The target was a DUF2922 domain-containing protein from Eubacteriales, and the sequence used may represent one domain of it. Its site comprised a helix, the loop leading into it and neighbouring strand residues.

Target sequence: MPTATQKVVRLVFTVAGGGTFSMTLPSPRADLTQAEVEQVMDLLIEKNIFELPDGDLVAKRDAKIIETVTEDIFDPPVA

The binder was a nanobody (VHH), starting from this sequence: EVQVVESGGGLVQPGGSLRLSCAASGFSVILVRSEVAWYRQAPGNQHERVAIIDSDGSTEYPDSVKGRFTISRDNAKNTGYLQMNSLKSEDTAVYYCARILPLLTPSWRLYYWGQGTQVTVSS

Predicted starting complex, target first:
């Protein structure tokens, strides 16, 4: 197992008072599409479940998949 | 908003059959990835899941209904179905459809429930 890959999905919204709110979710599904991500973001805006200091979520701003690949060059010796 | 509406309940004699429908609307892109599950509750009892079908079509049933109930789905209509055969008086309950929407991760899920449809099996 010399390589580890970790993915997160990062969502960024604008908020009513100005500025942005971001959230990061681990282990996103491998086959996400733009339409699915946008529909989930629209759902989060519609349900308005966050109690943010700067007000409610009002619009989608950005979404990214961030992948971190760790390549194992050398393991510690087994005792 | 996802809305879930059950239909097809009614009064039937023992040994009879009913087909329940679970129509869903809203967020059509993510709805095709949902699982469809049927639960039932008789008065004084806890909810019991009687069928589930995942987005790939795999199904599970408890022993109490296995062989008699068949769950299916039609993704083009966003509708799930429960075919109930060989009905017994102990199948009398309110049947609820649940749509279980996976969001962006496998562990992040929302449950949407219908209002229920009455099934009564009585001679």
């Amino acid at each position: 197992m010399p390589t580890a890959t970790q993915k997160v999905v990062r969502l960024v919204f604008t908020v009513a008072g100005g500025g942005t709110f971001s959230m990061t979710l681990p282990s996103p599904r491998a086959d996400l599409t733009q339409a699915e991500v946008e529909q989930v973001m629209d759902l989060l805006i519609e349900k308005n479940i966050f109690e943010l200091p700067d007000g409610d979520l009002v619009a989608k701003r950005d979404a990214k998949i961030i992948e971190t690949v760790t390549e194992d060059i050398f393991d510690p010796p087994v005792a | 908003e996802v809305q879930v509406v059950e239909s097809g309940g009614g009064l039937v004699q023992p040994g009879g059959s009913l087909r329940l429908s679970c129509a869903a609307s809203g967020f059509s892109v993510i709805l095709v990835r949902s699982e469809v599950a049927w639960y039932r509750q008789a008065p004084g009892n806890q909810h019991e899941r009687v069928a589930i079908i995942d987005s790939d079509g795999s199904t599970e049933y408890p022993d109490s209904v296995k062989g008699r109930f068949t769950i299916s789905r039609d993704n083009a209509k966003n509708t799930g179905y429960l075919q109930m055969n060989s009905l017994k008086s102990e199948d009398t309950a309110v049947y609820y459809c649940a749509r279980i929407l996976p969001l962006l991760t496998p562990s992040w899920r929302l449950y949407y429930w219908g209002q229920g449809t009455q099934v009564t099996v009585s001679s």

Residues are numbered sequentially along each chain, without an antibody scheme. The target offered hydrophobic side chains on its strands (V9, L11, L25), loop (L32) and helix (V37, V40, L43, L44), alongside the polar R29, D31, E36 and Q39. The nanobody's CDR1 lay mainly along the helix, while CDR3 reached all three elements.

All structures and binding outcomes here were predicted by computation, and none was measured experimentally. Each mutant was compared with the parent sequence, meaning the best design at that point.

## Mutant 1: I30L

Predicted affinity increased with I30L in CDR1. Isoleucine had rested against target E36 and V40, with a backbone hydrogen bond to target Q39. Leucine kept these interactions and also packed against Q39, so moving the side-chain branch farther from the backbone probably suited this stretch of helix. I30L was carried forward.

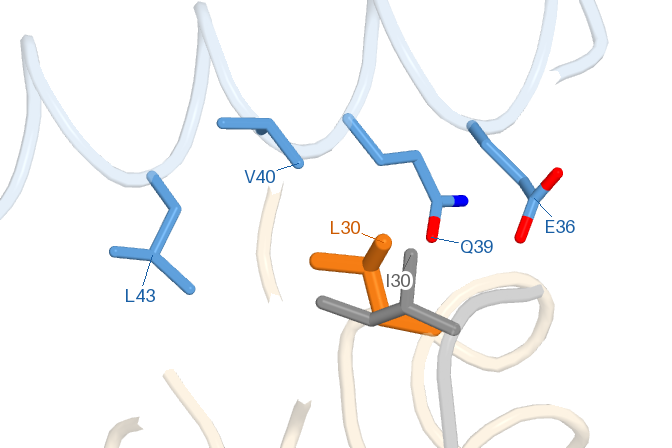
I30L is shown with the old side chain in gray, the new one in orange, and target E36, Q39, V40 and L43 in blue. These views use one predicted model apiece and draw its polar contacts as dashes; a bond that most other predictions lack is treated as absent in the text.

## Mutant 2: V36I/E60D/W108M

The V36I/E60D/W108M mutant was predicted to bind much more weakly and was set aside. Binder positions 36 (CDR1) and 60 (CDR2) had no persistent target contact before or after. In CDR3, W108 had spanned target L25 and L44, whereas methionine reached only L25, and binder L110 lost its contact with target K47. Reduced packing may have contributed, but the effects of the three substitutions could not be separated.

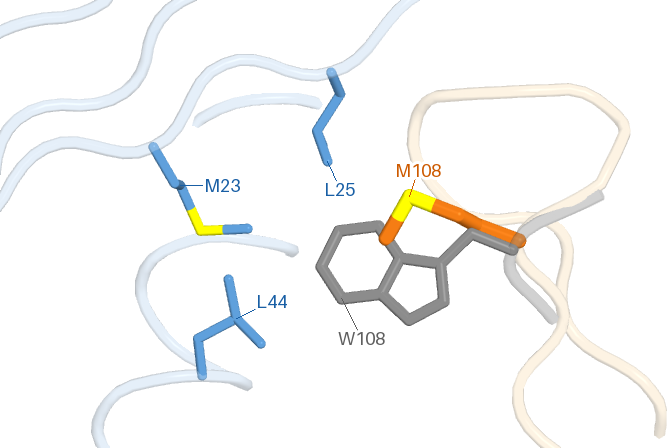
W108M is shown beside target M23, L25 and L44.

## Mutant 3: P102E/T105Y/P106N

Combining P102E/T105Y/P106N in CDR3 was predicted to be very harmful. In the parent sequence, which was retained, P102 grazed target R29, T105 lay against target S27 and P106 packed against R29. The mutant could not be placed reliably on the target, so its contacts were unknown. Removing two prolines while adding a bulky ring may have disturbed the loop's shape.

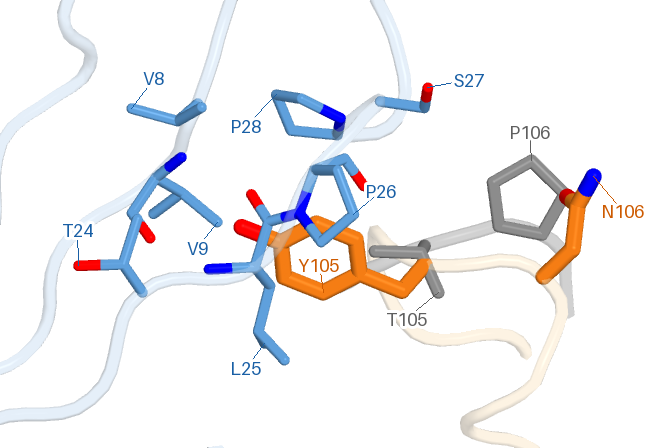
T105Y and P106N are overlaid on the parent's pose, with target V8, V9 and T24 through P28.

## Mutant 4: T105I

T105I decreased predicted affinity and was not kept. Threonine had contacted S27 in the target loop, while isoleucine lay against target L25 and P26 on the strand. Binder L110 also lost target K47. The small, polar threonine may have suited this junction better than a fully hydrophobic side chain.

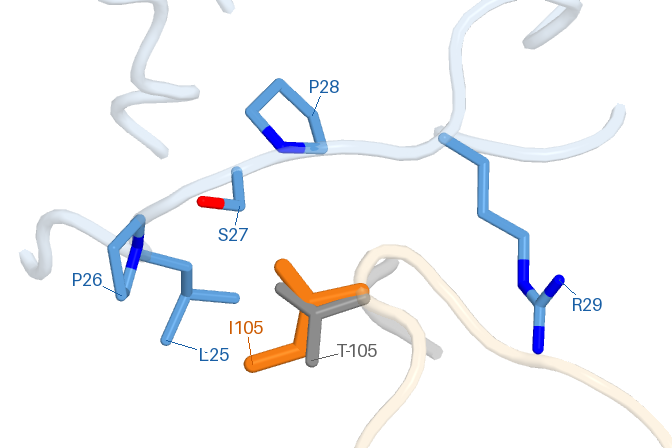
T105I is shown with target L25, P26, S27, P28 and R29.

## Mutant 5: F27N

With F27N in CDR1, the nanobody was predicted to bind more weakly. The phenyl ring had covered Q39, D42, L43 and E46 along the target helix, but asparagine only brushed Q39. Binder E1 lost its backbone hydrogen bond to target E46 and binder L110 lost target L43, although binder W108 gained target V40. A short amide apparently could not replace a broad nonpolar face spanning successive helical turns, and F27 stayed.

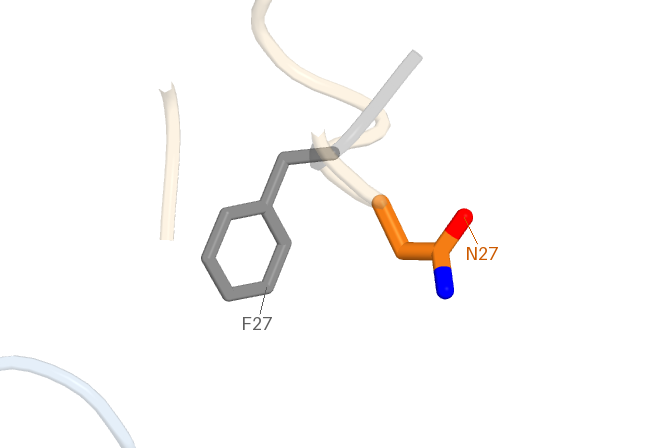
F27N is shown with the old binder overlaid on the new pose and no target residue near enough to draw.

## Mutant 6: S28H/L103D/P106E

Predicted affinity fell sharply with S28H/L103D/P106E, leaving the parent sequence unchanged. Binder S28 had only skimmed target Q39, L103 had packed against target V40 and made a backbone hydrogen bond to target R29, and P106 had leaned on R29. No dependable arrangement emerged for the mutant. Placing a carboxylate against the nonpolar V40 was a plausible cost, though L103D was not tested alone.

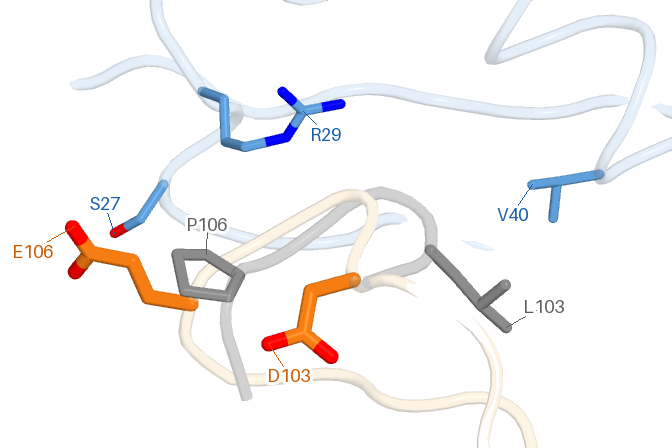
L103D and P106E are shown with target S27, R29 and V40.

## Mutant 7: P102K

P102K in CDR3 was predicted to be helpful and joined the parent sequence. Where proline had hardly reached target R29, lysine packed against it, and binder S28 gained a backbone hydrogen bond to target Q39. Lysine and arginine are both positive, so attraction between their charges could not explain the gain. Packing by lysine's long aliphatic stem, or a less constrained backbone, was a likelier reason.

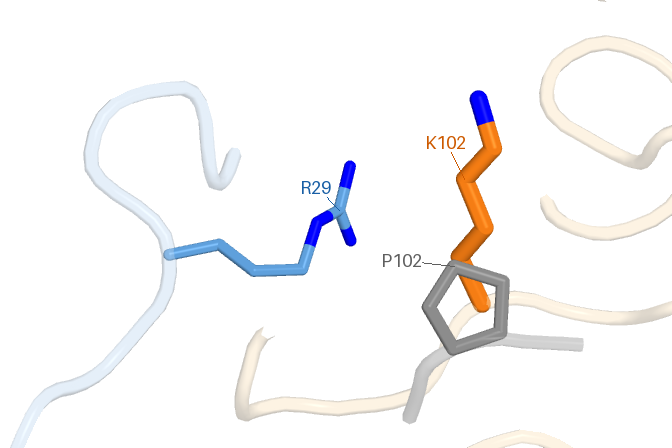
P102K is shown next to target R29.

## Mutant 8: V32A/V36I/W108M

V32A/V36I/W108M was predicted to be harmless, but it offered no advantage and was not adopted. Neither CDR1 position, 32 or 36, engaged the target consistently in either form. Methionine at 108 again kept target L25 and gave up L44, while binder L103 lost its packing against target V40.

V36I and W108M were thus tolerated here despite also appearing in mutant 2. That cast suspicion on E60D, although this mutant carried V32A and P102K too, either of which might have compensated.

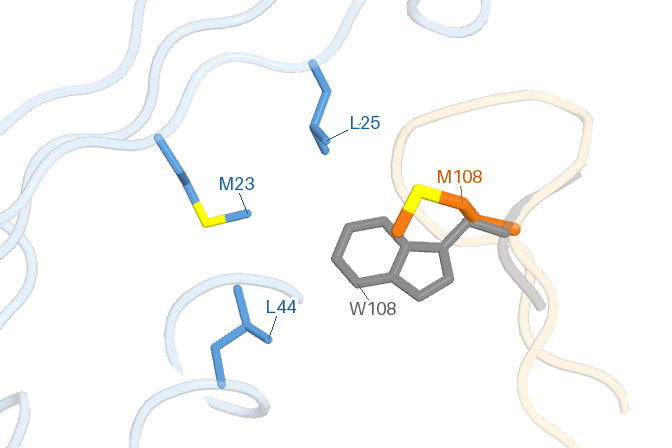
Target M23, L25 and L44 are drawn around W108M.

## Mutant 9: S28P

Predicted affinity was essentially unchanged by S28P in CDR1. Serine's backbone hydrogen bond to target Q39 gave way to a glancing contact, and binder L30 no longer packed against target E36. These interactions may have been worth little, or proline's rigidity may have offset their loss. The parent sequence kept serine.

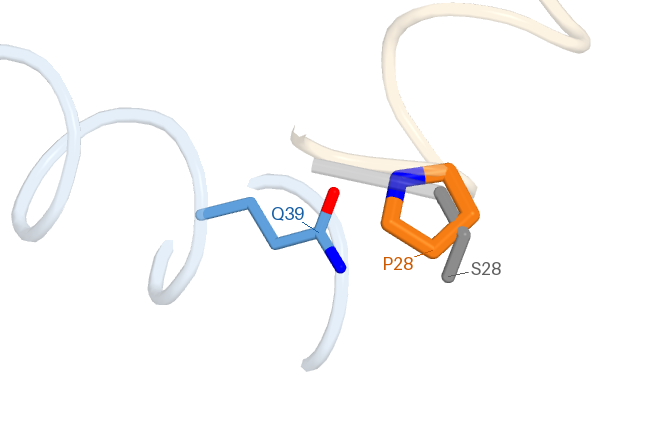
S28P is shown beside target Q39.

## Mutant 10: W108F

The W108F substitution was predicted to be harmful and was dropped. The smaller ring held target L25 but not L44. Elsewhere in the binder, L103 lost its backbone hydrogen bond to target R29, P106 came away from R29 and L30 from target E36, while T105 gained target S27.

Methionine had also lost L44 in mutant 8 without a net penalty, so that contact alone was an insufficient explanation. The accompanying changes around target R29 may have mattered more.

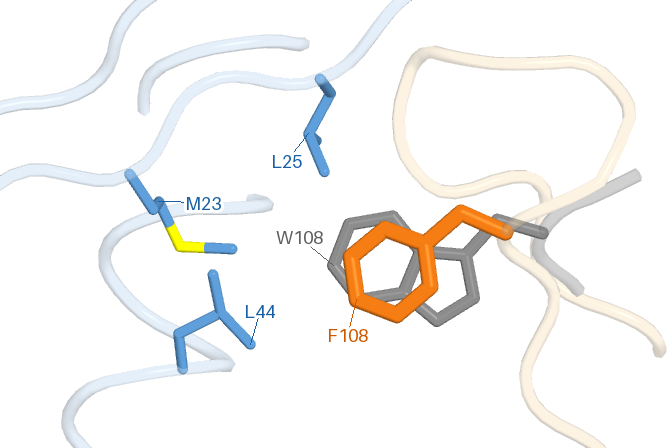
W108F is shown with target M23, L25 and L44.

## Mutant 11: Y112F

The Y112F mutant, altered in CDR3, was predicted to bind about as tightly as the parent sequence. Tyrosine had made only marginal contact with target L43 and K47. Without the hydroxyl, the ring packed against both, but binder S28 lost its backbone hydrogen bond to target Q39. The extra packing at this end of the helix brought no net benefit, and Y112 remained.

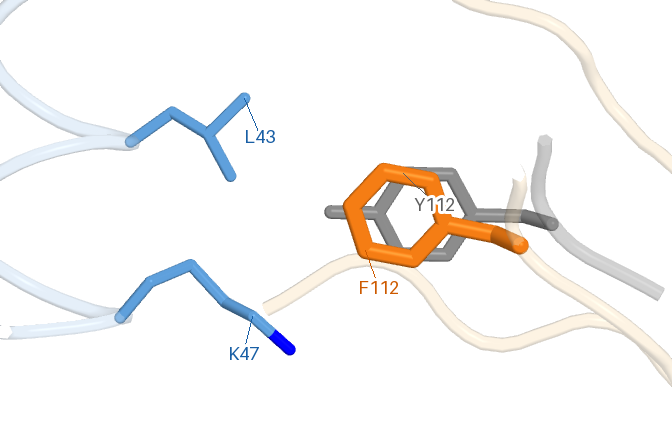
Y112F is shown near target L43 and K47.

## Mutant 12: V32A/D56G/L103M

Tighter binding was predicted for V32A/D56G/L103M, and all three substitutions were carried forward. Binder positions 32 (CDR1) and 56 (CDR2) formed no lasting target contacts before or after. M103 preserved leucine's backbone hydrogen bond to target R29 and its packing against target V40, and extended to target L43. Binder K102 now sat close to the like charge of R29, binder E1 was no longer near the like charge of target E46, and binder L110 lost target K47.

Methionine's longer, flexible reach across the hydrophobic face of the helix was the most direct explanation. However, it was not isolated, and the other substitutions could have acted through loop shape or overall charge.

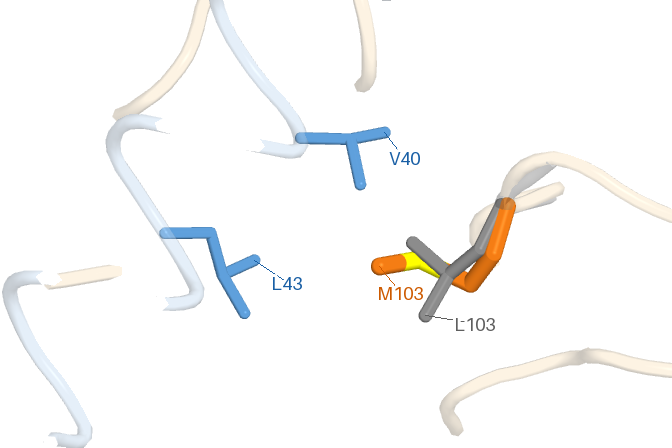
L103M is shown with target V40 and L43.

## Mutant 13: L30Q/R33E/T105D

L30Q/R33E/T105D caused a large decrease in predicted affinity and was rejected. In the parent sequence, L30 packed against target E36, Q39 and V40, and T105 against target L25. Binder R33, though near the positive target R29, formed salt bridges with target D31 and E36 and a hydrogen bond to the D31 backbone.

The mutant's position on the target was too uncertain to assign contacts. Reversing the charge that faced two acidic residues probably introduced repulsion, but greater polarity at binder positions 30 and 105 could also have spoiled nonpolar packing.

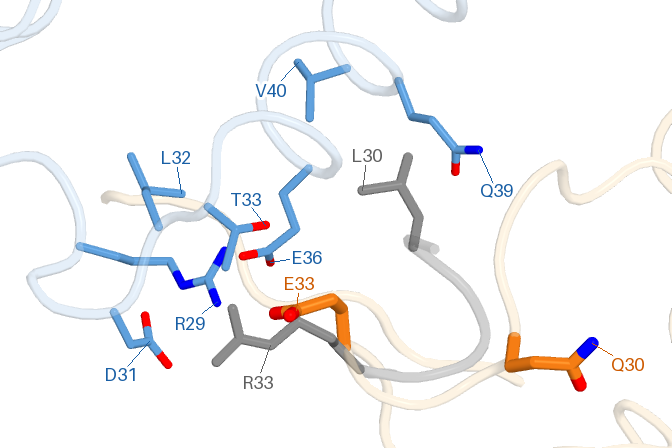
R33E and L30Q are overlaid on the parent's pose, with target R29, D31, L32, T33, E36, Q39 and V40.

## Mutant 14: L110F

On its own, L110F in CDR3 was predicted to be strongly harmful. Leucine had sat against target L43, and no trustworthy complex was obtained with phenylalanine. Since both are hydrophobic, the likely difficulty was fitting a larger, flat ring beside the helix or within the binder's own loop. L110 was retained.

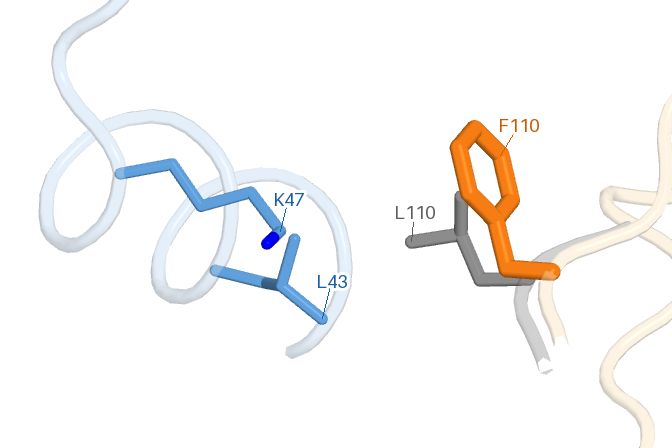
L110F is overlaid on the parent's pose beside target L43 and K47.

## Mutant 15: L30H

Much weaker binding was predicted for L30H, so the parent sequence stood. Leucine had packed against target E36, Q39 and V40 and made a backbone hydrogen bond to Q39, whereas the histidine mutant had no well-defined placement. Both isoleucine and leucine had been accommodated here, suggesting that V40 and the aliphatic stems of its polar neighbours suited a nonpolar chain better than a polar ring.

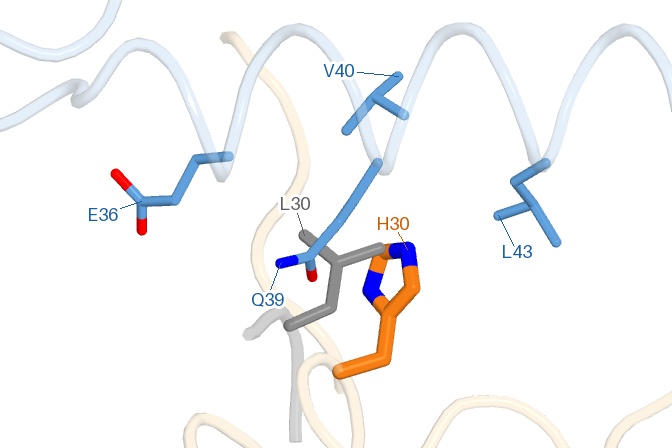
L30H is shown with target E36, Q39, V40 and L43.

## Mutant 16: L104W

Predicted affinity decreased greatly with L104W in CDR3, and the substitution was not kept. Leucine had nestled among target V9, L11, L25, L32, V37 and V40, while its backbone hydrogen-bonded to that of target R29. The mutant's contacts could not be established with confidence. Tryptophan was probably too large for this hydrophobic pocket between the strands and the helix.

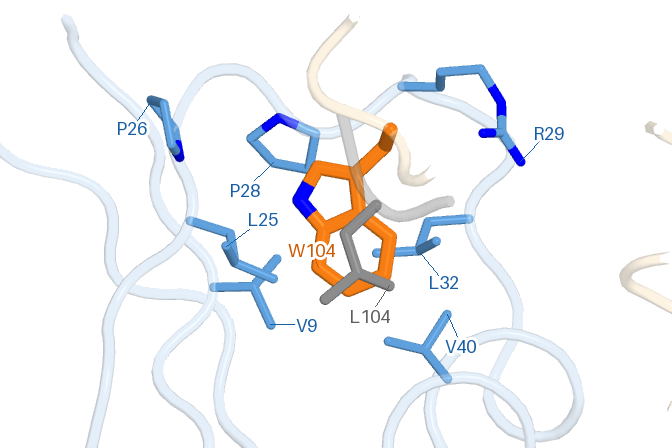
L104W is shown among target V9, L25, P26, P28, R29, L32 and V40.

## The resulting design

The best design overall was mutant 12, which carried I30L/V32A/D56G/P102K/L103M relative to the start. It was predicted to bind much more tightly than the starting nanobody, with moderate confidence in the modelled interface.

Final sequence: EVQVVESGGGLVQPGGSLRLSCAASGFSVLLARSEVAWYRQAPGNQHERVAIIDSGGSTEYPDSVKGRFTISRDNAKNTGYLQMNSLKSEDTAVYYCARILKMLTPSWRLYYWGQGTQVTVSS

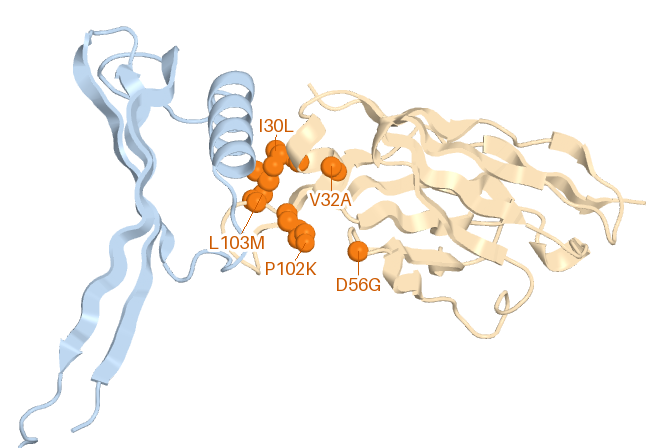
The whole final complex is shown with the target in pale blue, the binder in pale orange and the side chains that differ from the start as orange spheres.

## What the predictions favored

In CDR3, the predictions favored leucine at 104, seated in the target's hydrophobic pocket, with backbone hydrogen bonds from 103 and 104 to target R29. Nonpolar side chains covered the adjoining surface: M103 on target V40 and L43, L110 on target L43, and W108 on target L25 and L44. Methionine was favored at 103 and tolerated at 108, in each case only as tested with other substitutions. Lysine was preferred to proline at 102, and threonine to isoleucine at 105.

In CDR1, they favored a broad nonpolar side chain such as phenylalanine at 27 along the target helix, and an aliphatic one at 30, preferably leucine. Binder R33 complemented target D31 and E36, although its contribution was never isolated. S28P, like Y112F in CDR3, made little difference.

The predictions argued against enlarging binder L104 or L110 to aromatic rings, putting polar residues at 27 or 30, and shrinking W108 to phenylalanine. Acidic residues at binder positions 33, 102, 103, 105 and 106 also looked best avoided, though that evidence came entirely from mutants with several substitutions.